Biochemist: The target is a bacterial Secretin/TonB short N-terminal domain-containing protein, with this sequence: MPDHDYDMPAARFDETAQQLAHATGCGIVYDDQSLSPVQVNAVKGRISIRQAIHQAIDGTALQVKQETADTIAVGRR

The starting antibody Fv, numbered sequentially along each chain, is: VH: QVQLVESGGGVVQPGRSLRLSCAASGFTFSDYDMHWVRQAPGKGLEWVAIILSIRSKKYYADSVKGRFTISRDNSKNTLHLQMNSLRAEDTAIYYCARPPPSERIIGNYLAMGVWGQGTTVTVSS VL: QSVLTQPPSVSEAPRQRVTISCSGSSSNIGRYGVNWYQQFPGKAPKLLIYYNNKRASGVSDRFSGSKSGTSASLAISGLQSEDEAYYYCAAWDKSLDEGVFGGGTKLTVL

Predicted starting complex, target first:
């Protein structure tokens, strides 16, 4: 997936995930709805969607569980 | 029992307004994005609008932008479509729709697993 | 003109396999998940396939979806007369910033 320019403030995980998926078309999957309100980091820079999601969740209770060609699965550490 | 029931359709002259409602039951309404989709007589499906569960963010088809407003009342489990400045080409059956309940894929807006039976809007002189 | 292009009709004999194509662009199918709907006359659409190849709950495994580049396909194996319907593909489009449907394909089982 191509790099994208991000300048997103820290927010809830569900808000950040929605914006990342909307911008790129990459599906973001999680099946534990308690993850929705988890606070995630700002995302800034001309980077890939994979780099963007890792930047968002670094140091949080979240981790990437699986990556496919068109989806990123997120779960709790 | 998950159910969506549309109402508010009718016959109106061009330039007039209608307000459609969609009553939802059998699920936690506030958790779901909601859509309106229409189908003109003898024609295919046309997506109209979405309102997201997240911050009630809204998107519209260009053909209705500025004339239609999607809204939701989570306390009453109701979705609405305010249709102003109606035109003959707005004549259609209007469906409300909800995503499937299974694995949530953020960013797949056009997955609509639950549909109402539709309400008919006819815009005619 | 539909943003997503589908053949207006396809036909095939019972118990055979048919595919229905959906051709788009890098702004829609090439970027976002593709969803497929079945619609009988006078009825609301029914979701068959979502996000390219995932079957909706209760949908027979005779239905399958695939995507390659900017094109998608719905395949129906073991055709039955009950499969006669209209079929629509759908996806988000980034350039338009809206949802788009294909023009629909009428399936006839001969």
């Amino acid at each position: 997936m191509p790099d994208h320019d991000y300048d997103m403030p820290a927010a809830r995980f569900d808000e950040t995930a929605q914006q990342l998926a909307h911008a790129t078309g990459c599906g973001i999957v999680y099946d534990d709805q308690s993850l929705s309100p988890v606070q995630v980091n700002a995302v800034k820079g001309r980077i890939s969607i994979r780099q963007a999601i890792h930047q968002a969740i670094d140091g949080t209770a979240l981790q990437v569980k699986q990556e496919t060609a068109d989806t990123i699965a997120v779960g709790r550490r | 029992q998950v159910q969506l029931v549309e109402s508010g359709g009718g016959v109106v002259q061009p330039g007039r307004s209608l307000r459609l409602s969609c009553a939802a039951s059998g699920f936690t309404f506030s958790d779901y994005d909601m859509h309106w989709v229409r189908q003109a007589p003898g024609k295919g499906l046309e997506w109209v609008a979405i309102i997201l569960s997240i911050r009630s963010k809204k998107y519209y088809a260009d053909s209705v932008k500025g004339r239609f407003t999607i809204s939701r009342d989570n306390s009453k489990n109701t979705l609405h479509l305010q249709m102003n400045s109606l035109r003959a080409e707005d004549t259609a059956i209007y469906y409300c729709a909800r995503p499937p309940p299974s694995e949530r894929i953020i960013g797949n807006y056009l997955a609509m697993g639950v549909w109402g039976q539709g309400t008919t809007v006819t815009v005619s002189s | 003109q539909s943003v997503l292009t589908q053949p207006p009709s396809v036909s095939e004999a019972p118990r055979q396999r048919v595919t229905i194509s959906c051709s788009g662009s890098s702004s829609n199918i090439g970027r976002y998940g593709v969803n497929w709907y079945q619609q009988f006359p006078g009825k609301a659409p029914k979701l068959l396939i979502y996000y390219n190849n995932k079957r909706a709950s209760g949908v027979s495994d005779r239905f399958s979806g695939s995507k390659s580049g900017t094109s998608a396909s719905l395949a129906i194996s073991g055709l039955q007369s009950e499969d006669e319907a209209y079929y629509y593909c759908a996806a988000w489009d980034k350039s338009l910033d809206e949802g788009v449907f294909g023009g629909g394909t009428k399936l006839t089982v001969l």

Structural biologist: Every structure and outcome here is a computed prediction, and none is a laboratory measurement.

Biochemist: Should I prioritize heavy-chain I106A when choosing what to make?

Structural biologist: No, predicted binding falls. Ile106 in CDR-H3 rests against the target's Gln18, Ile28 and Tyr30, with a backbone hydrogen bond to Ile28. Alanine loses that bond and only grazes target Gln18 and Ala21, so it is probably too small to anchor the loop.

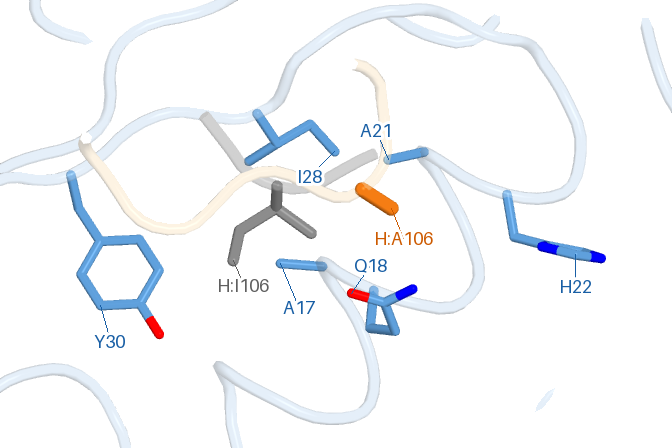
Heavy-chain I106A near target Gln18, Ile28 and Tyr30, with the old side chain gray, the new one orange and target residues blue. The close-ups each come from a single predicted structure, whose polar contacts are dashed; only those that persist from model to model count as bonds in the text.

Biochemist: Does the heavy-chain I106L variant lose affinity?

Structural biologist: No, it gains predicted affinity and becomes the best design so far. Leucine keeps the backbone bond and the packing on target Ile28 and Tyr30, while trading Gln18 for Ala17. It is the same size as isoleucine but branches farther out, which may fit this patch better.

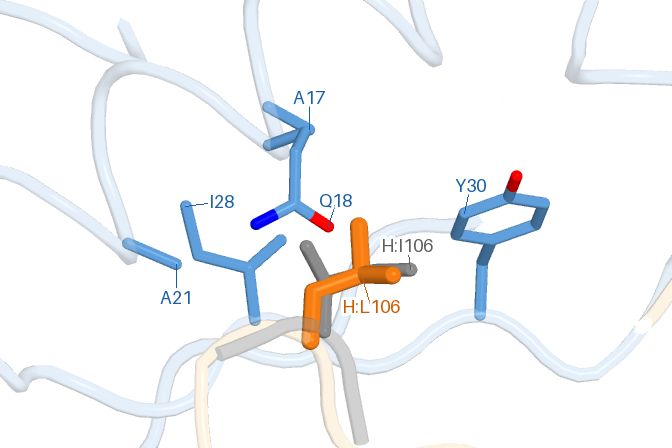
Heavy-chain I106L beside target Ala17, Ile28 and Tyr30.

Biochemist: Which way, if any, would heavy-chain R55H move binding?

Structural biologist: Downward, in the prediction. Arg55 in CDR-H2 forms a salt bridge with target Glu15. Histidine still touches and hydrogen-bonds to it, but is mostly uncharged, so the lost charge pairing is the likely cost.

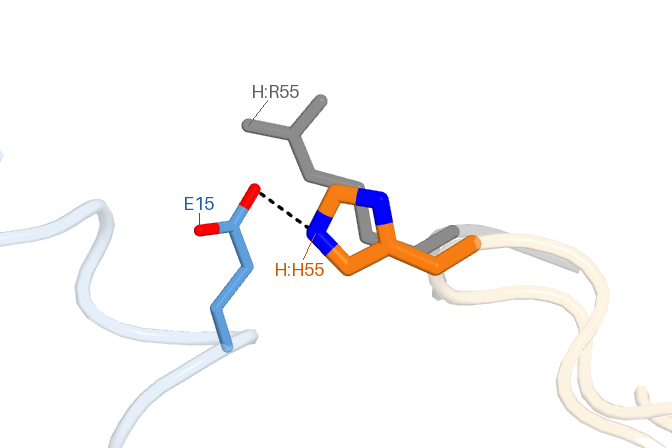
Heavy-chain R55H beside target Glu15.

Biochemist: Could heavy-chain R104I with G113A boost binding?

Structural biologist: No, the pair is expected to reduce it. Arg104 in CDR-H3 hydrogen-bonds to target Gln33. Isoleucine instead packs against Gln33 and Tyr30 and bonds to Tyr30 backbone to backbone, while heavy-chain Leu106 shifts its packing from target Ile28 to Gln18. Position 113 has no steady contact either way. These contacts don't explain the drop, and I can't separate the two swaps.

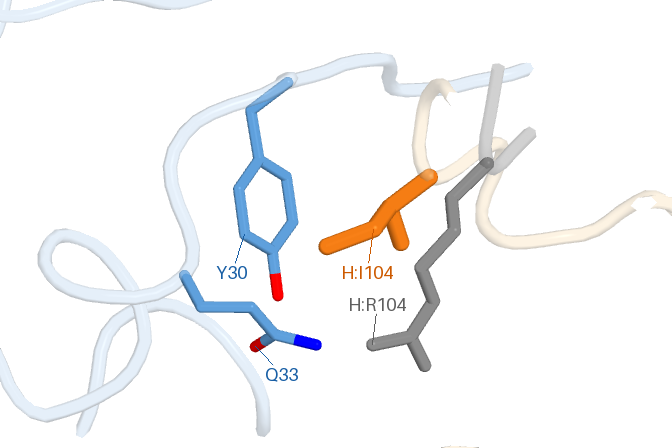
Heavy-chain R104I beside target Tyr30 and Gln33.

Biochemist: Does heavy-chain I105G with light-chain Y51L and N52L reduce affinity?

Structural biologist: Yes, predicted affinity drops sharply, and the antibody can't be placed reliably. Heavy-chain Ile105 normally lies against target Gly27 and Val29. In CDR-L2, Tyr51 hydrogen-bonds to the backbone of target Gly27 and Asp70, while Asn52 just brushes Asp70. Glycine removes a hydrophobic side chain and leucine lacks tyrosine's hydroxyl, so either loss could matter.

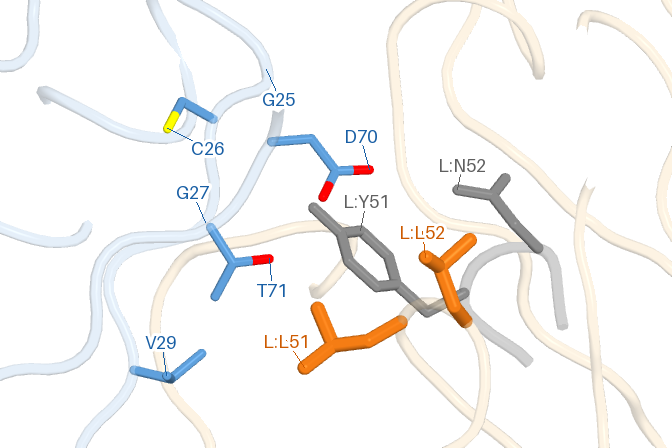
Light-chain Y51L and N52L near target Gly27, Val29 and Asp70.

Biochemist: Should heavy-chain S56D with A111R be a priority?

Structural biologist: Yes, predicted binding rises, and both swaps join I106L in the best design so far. Neither position, in CDR-H2 and CDR-H3 respectively, steadily touches the target before or after. Elsewhere, heavy-chain Arg104 gains a hydrogen bond and packing with target Tyr30, and Leu106 trades target Ile28 packing for Gln18. The benefit may be indirect, through loop shape.

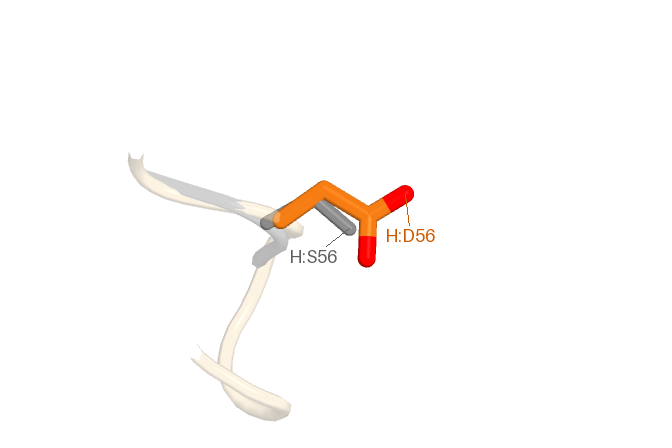
Heavy-chain S56D, with no target residue close enough to draw.

Biochemist: Does the light-chain W92N variant lose affinity?

Structural biologist: Yes, the predicted loss is large. Trp92 in CDR-L3 presses against target His22. Asparagine makes no lasting contact, and light-chain Lys94 also loses its hydrogen bond to His22. That histidine seems to need the broad ring beside it.

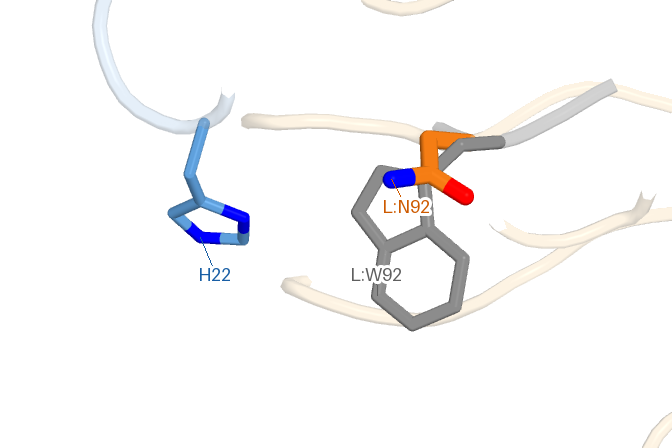
Light-chain W92N beside target His22.

Biochemist: In what direction would heavy-chain D31K and Y109G with light-chain Y51Q move binding?

Structural biologist: Steeply downward in the model, which finds no trustworthy binding position. Heavy-chain Asp31 in CDR-H1 has no steady contact to lose. But Tyr109 in CDR-H3 normally hydrogen-bonds to target Gln18 and His22, and light-chain Tyr51 covers target Gly27, Asp70 and Thr71. Losing the tyrosines is the likely cause, though I can't divide the blame.

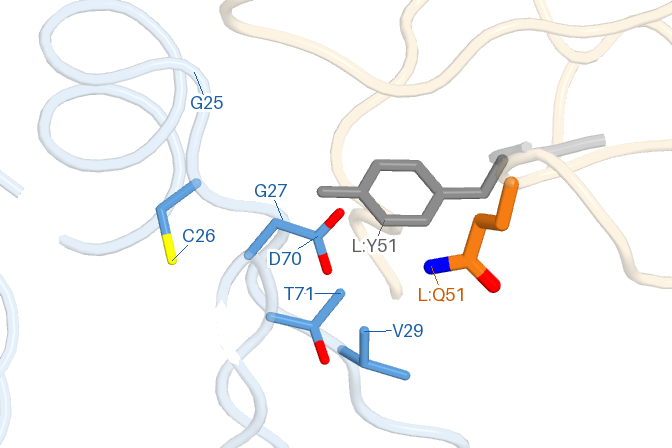
Light-chain Y51Q, laid onto the earlier design's pose, near target Gly27, Asp70 and Thr71.

Biochemist: Could heavy-chain R104N with Y109Q strengthen binding?

Structural biologist: No, predicted binding is far weaker. Asn104 still hydrogen-bonds to target Tyr30 and Gln33, much as arginine does. Gln109 keeps a bond to target His22 but loses the ring's packing there and the bond to Gln18, and light-chain Asp97 lets go of His22. I suspect the missing tyrosine, although it isn't tested alone.

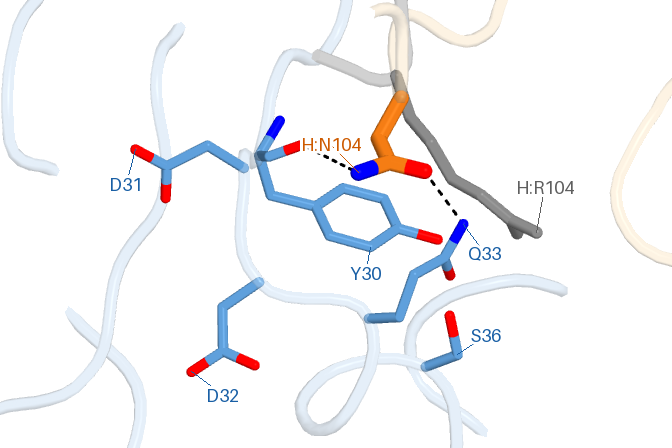
Heavy-chain R104N near target Tyr30 and Gln33.

Biochemist: Does heavy-chain P101D reduce affinity?

Structural biologist: No, predicted affinity holds steady, and the swap isn't kept. Neither residue at this CDR-H3 position steadily contacts the target. Light-chain Lys94 loses its bond to target His22, which suggests that bond is dispensable.

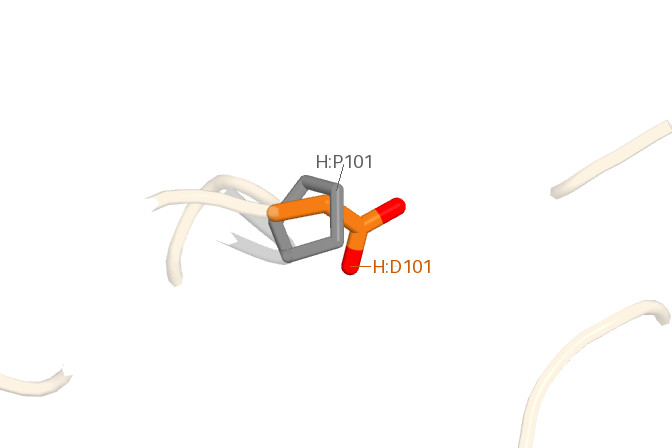
Heavy-chain P101D, with no target residue near enough to show.

Biochemist: Should I prioritize heavy-chain P101D, S102G and R104I together?

Structural biologist: Yes, predicted binding improves, and all three enter the best design so far. Ile104 gives up arginine's side-chain hydrogen bonds but keeps the backbone bond to target Tyr30 and the packing on Tyr30 and Gln33. Positions 101 and 102 make no steady contact. Replacing proline and adding glycine may loosen the loop so isoleucine settles better. Since R104I fared worse alongside G113A, the credit belongs to the combination.

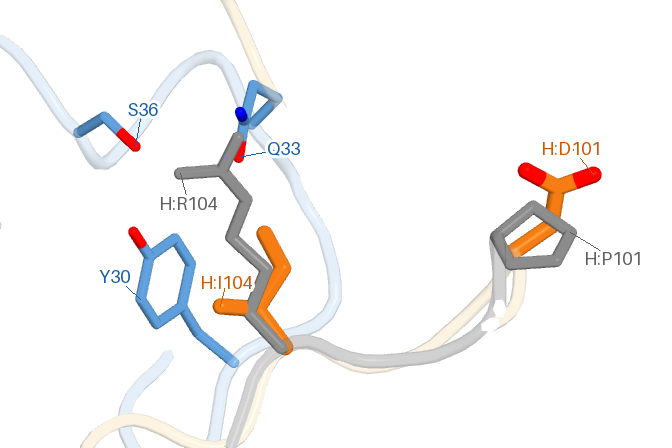
Heavy-chain R104I and P101D, shown with target Tyr30, Gln33 and Ser36.

Biochemist: Does the light-chain Y32N variant lose affinity?

Structural biologist: No, predicted affinity is preserved, so the best design so far stands. Tyr32 in CDR-L1 hydrogen-bonds to the backbone of target His22 and rests on Gly25. Asparagine only skims Gly25, while light-chain Lys94 gains packing on His22. That may compensate, or this tyrosine may simply contribute little.

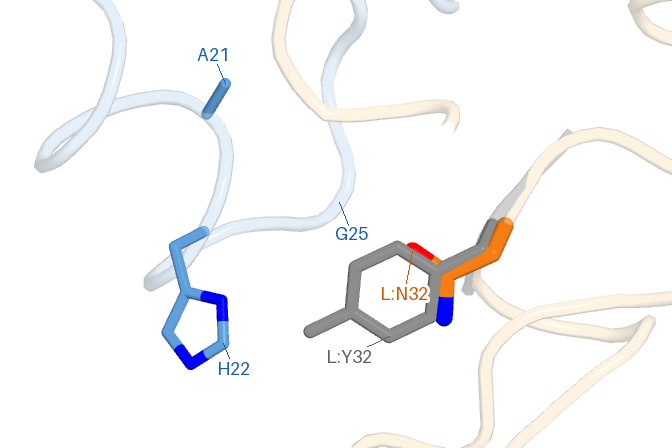
Light-chain Y32N near target His22 and Gly25.

Biochemist: Which way would light-chain R31L with N52S move binding?

Structural biologist: Neither way; predicted binding stays put, and they aren't carried forward. Arg31 in CDR-L1 bonds to the backbone of target Ala23. Leucine leans on target Gly25 instead, and light-chain Lys94 takes over the Ala23 bond. Ser52 loses asparagine's faint touch on target Asp70, and light-chain Tyr51 loses its Asp70 contacts and its bond to target Gly25. This edge appears to tolerate rearrangement.

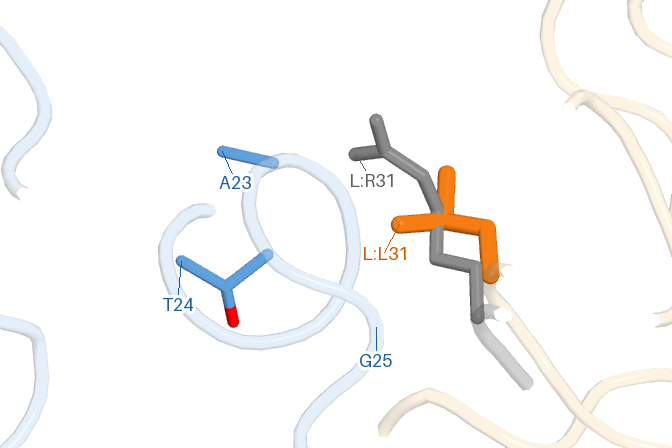
Light-chain R31L near target Ala23, Thr24 and Gly25.

Biochemist: Could heavy-chain I104K with L106I boost binding?

Structural biologist: No, predicted binding falls a long way. Lys104 keeps its contacts with target Tyr30 but loses Gln33, as does heavy-chain Asp31. Ile106 retains leucine's contacts and adds target Asp14. Leucine's earlier advantage and the loss at Gln33 may both matter, but these modest contact changes don't explain so large a fall.

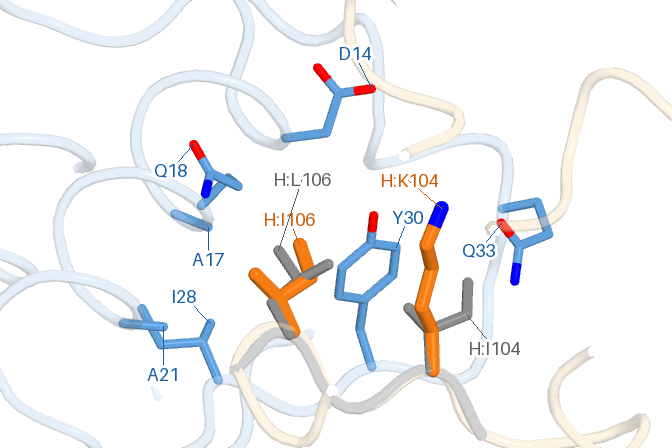
Heavy-chain L106I and I104K near target Ala17, Ile28, Tyr30 and Gln33.

Biochemist: Does heavy-chain Y59F reduce affinity?

Structural biologist: No, computed affinity is about the same, and tyrosine stays. Either ring at this CDR-H2 position packs against target His22, so the hydroxyl seems unnecessary. Heavy-chain Tyr109 loses its packing on target Gln18 at no evident cost.

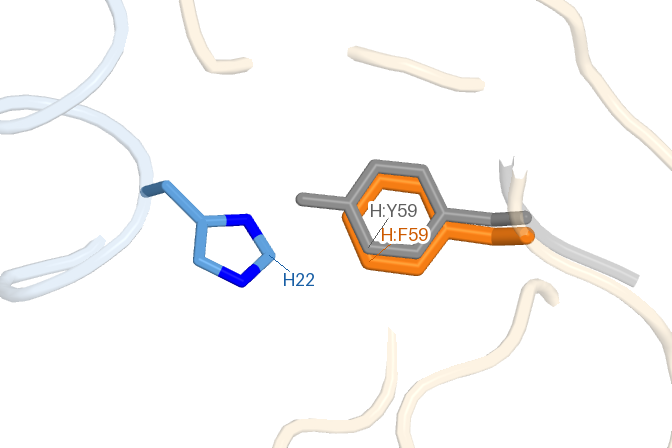
Heavy-chain Y59F beside target His22.

Biochemist: Should I prioritize heavy-chain Y59F with light-chain W92E and D97K?

Structural biologist: No, predicted binding falls. Glu92 replaces tryptophan's packing on target His22 with a hydrogen bond, and Lys97, also in CDR-L3, loses aspartate's bond to it. Heavy-chain Phe59 and the Tyr109 hydroxyl disengage from His22 too. Y59F alone is neutral, so the light-chain swaps probably disrupt the cluster around this histidine.

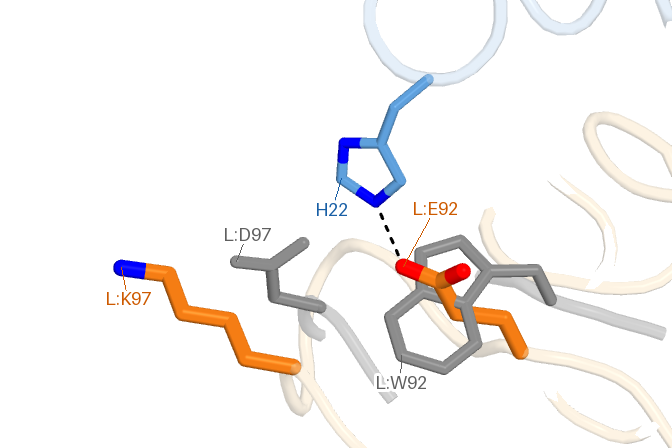
Light-chain W92E and D97K beside target His22.

Biochemist: Which design is best overall?

Structural biologist: The one carrying heavy-chain S56D, P101D, S102G, R104I, L106 from the I106L swap, and A111R, with the light chain unchanged. It is predicted to bind far better than the start, with a confidently modelled interface: VH: QVQLVESGGGVVQPGRSLRLSCAASGFTFSDYDMHWVRQAPGKGLEWVAIILSIRDKKYYADSVKGRFTISRDNSKNTLHLQMNSLRAEDTAIYYCARPPDGEIILGNYLRMGVWGQGTTVTVSS VL: QSVLTQPPSVSEAPRQRVTISCSGSSSNIGRYGVNWYQQFPGKAPKLLIYYNNKRASGVSDRFSGSKSGTSASLAISGLQSEDEAYYYCAAWDKSLDEGVFGGGTKLTVL

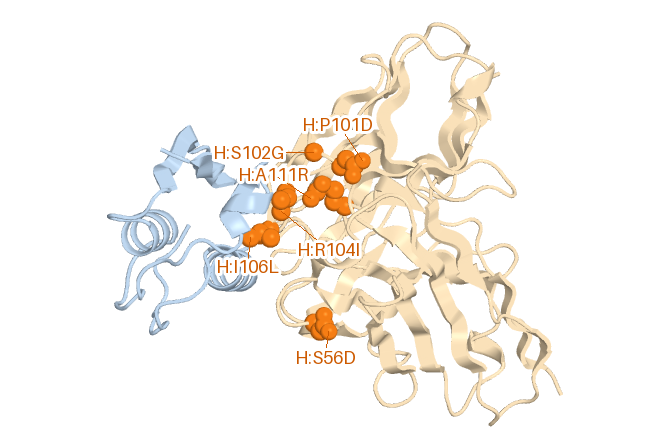
The whole final complex, with the target pale blue, the binder pale orange and side chains that differ from the start as orange spheres.

Biochemist: So what does this target want from a binder?

Structural biologist: The predictions favor enclosing target His22 with aromatic rings: light-chain Trp92, heavy-chain Tyr109, and tyrosine or phenylalanine at heavy-chain 59, with light-chain Asp97 adding a hydrogen bond. Target Glu15 favors the positive charge of heavy-chain Arg55.

Along the target strand from Gly27 to Tyr30, they favor backbone pairing and hydrophobic packing from CDR-H3: leucine at 106, Ile105, and Ile104 when accompanied by Asp101 and Gly102. Light-chain Tyr51 is worth keeping against this strand, though it and Ile105 are only replaced alongside other swaps. Light-chain positions 31, 32 and 52 look more forgiving, and heavy-chain swaps outside the contact surface can help in combination.

They disfavor shrinking heavy-chain 106 to alanine, pairing isoleucine there with Lys104, giving up the Glu15 salt bridge, and replacing the Trp92 or Tyr109 rings with smaller polar side chains.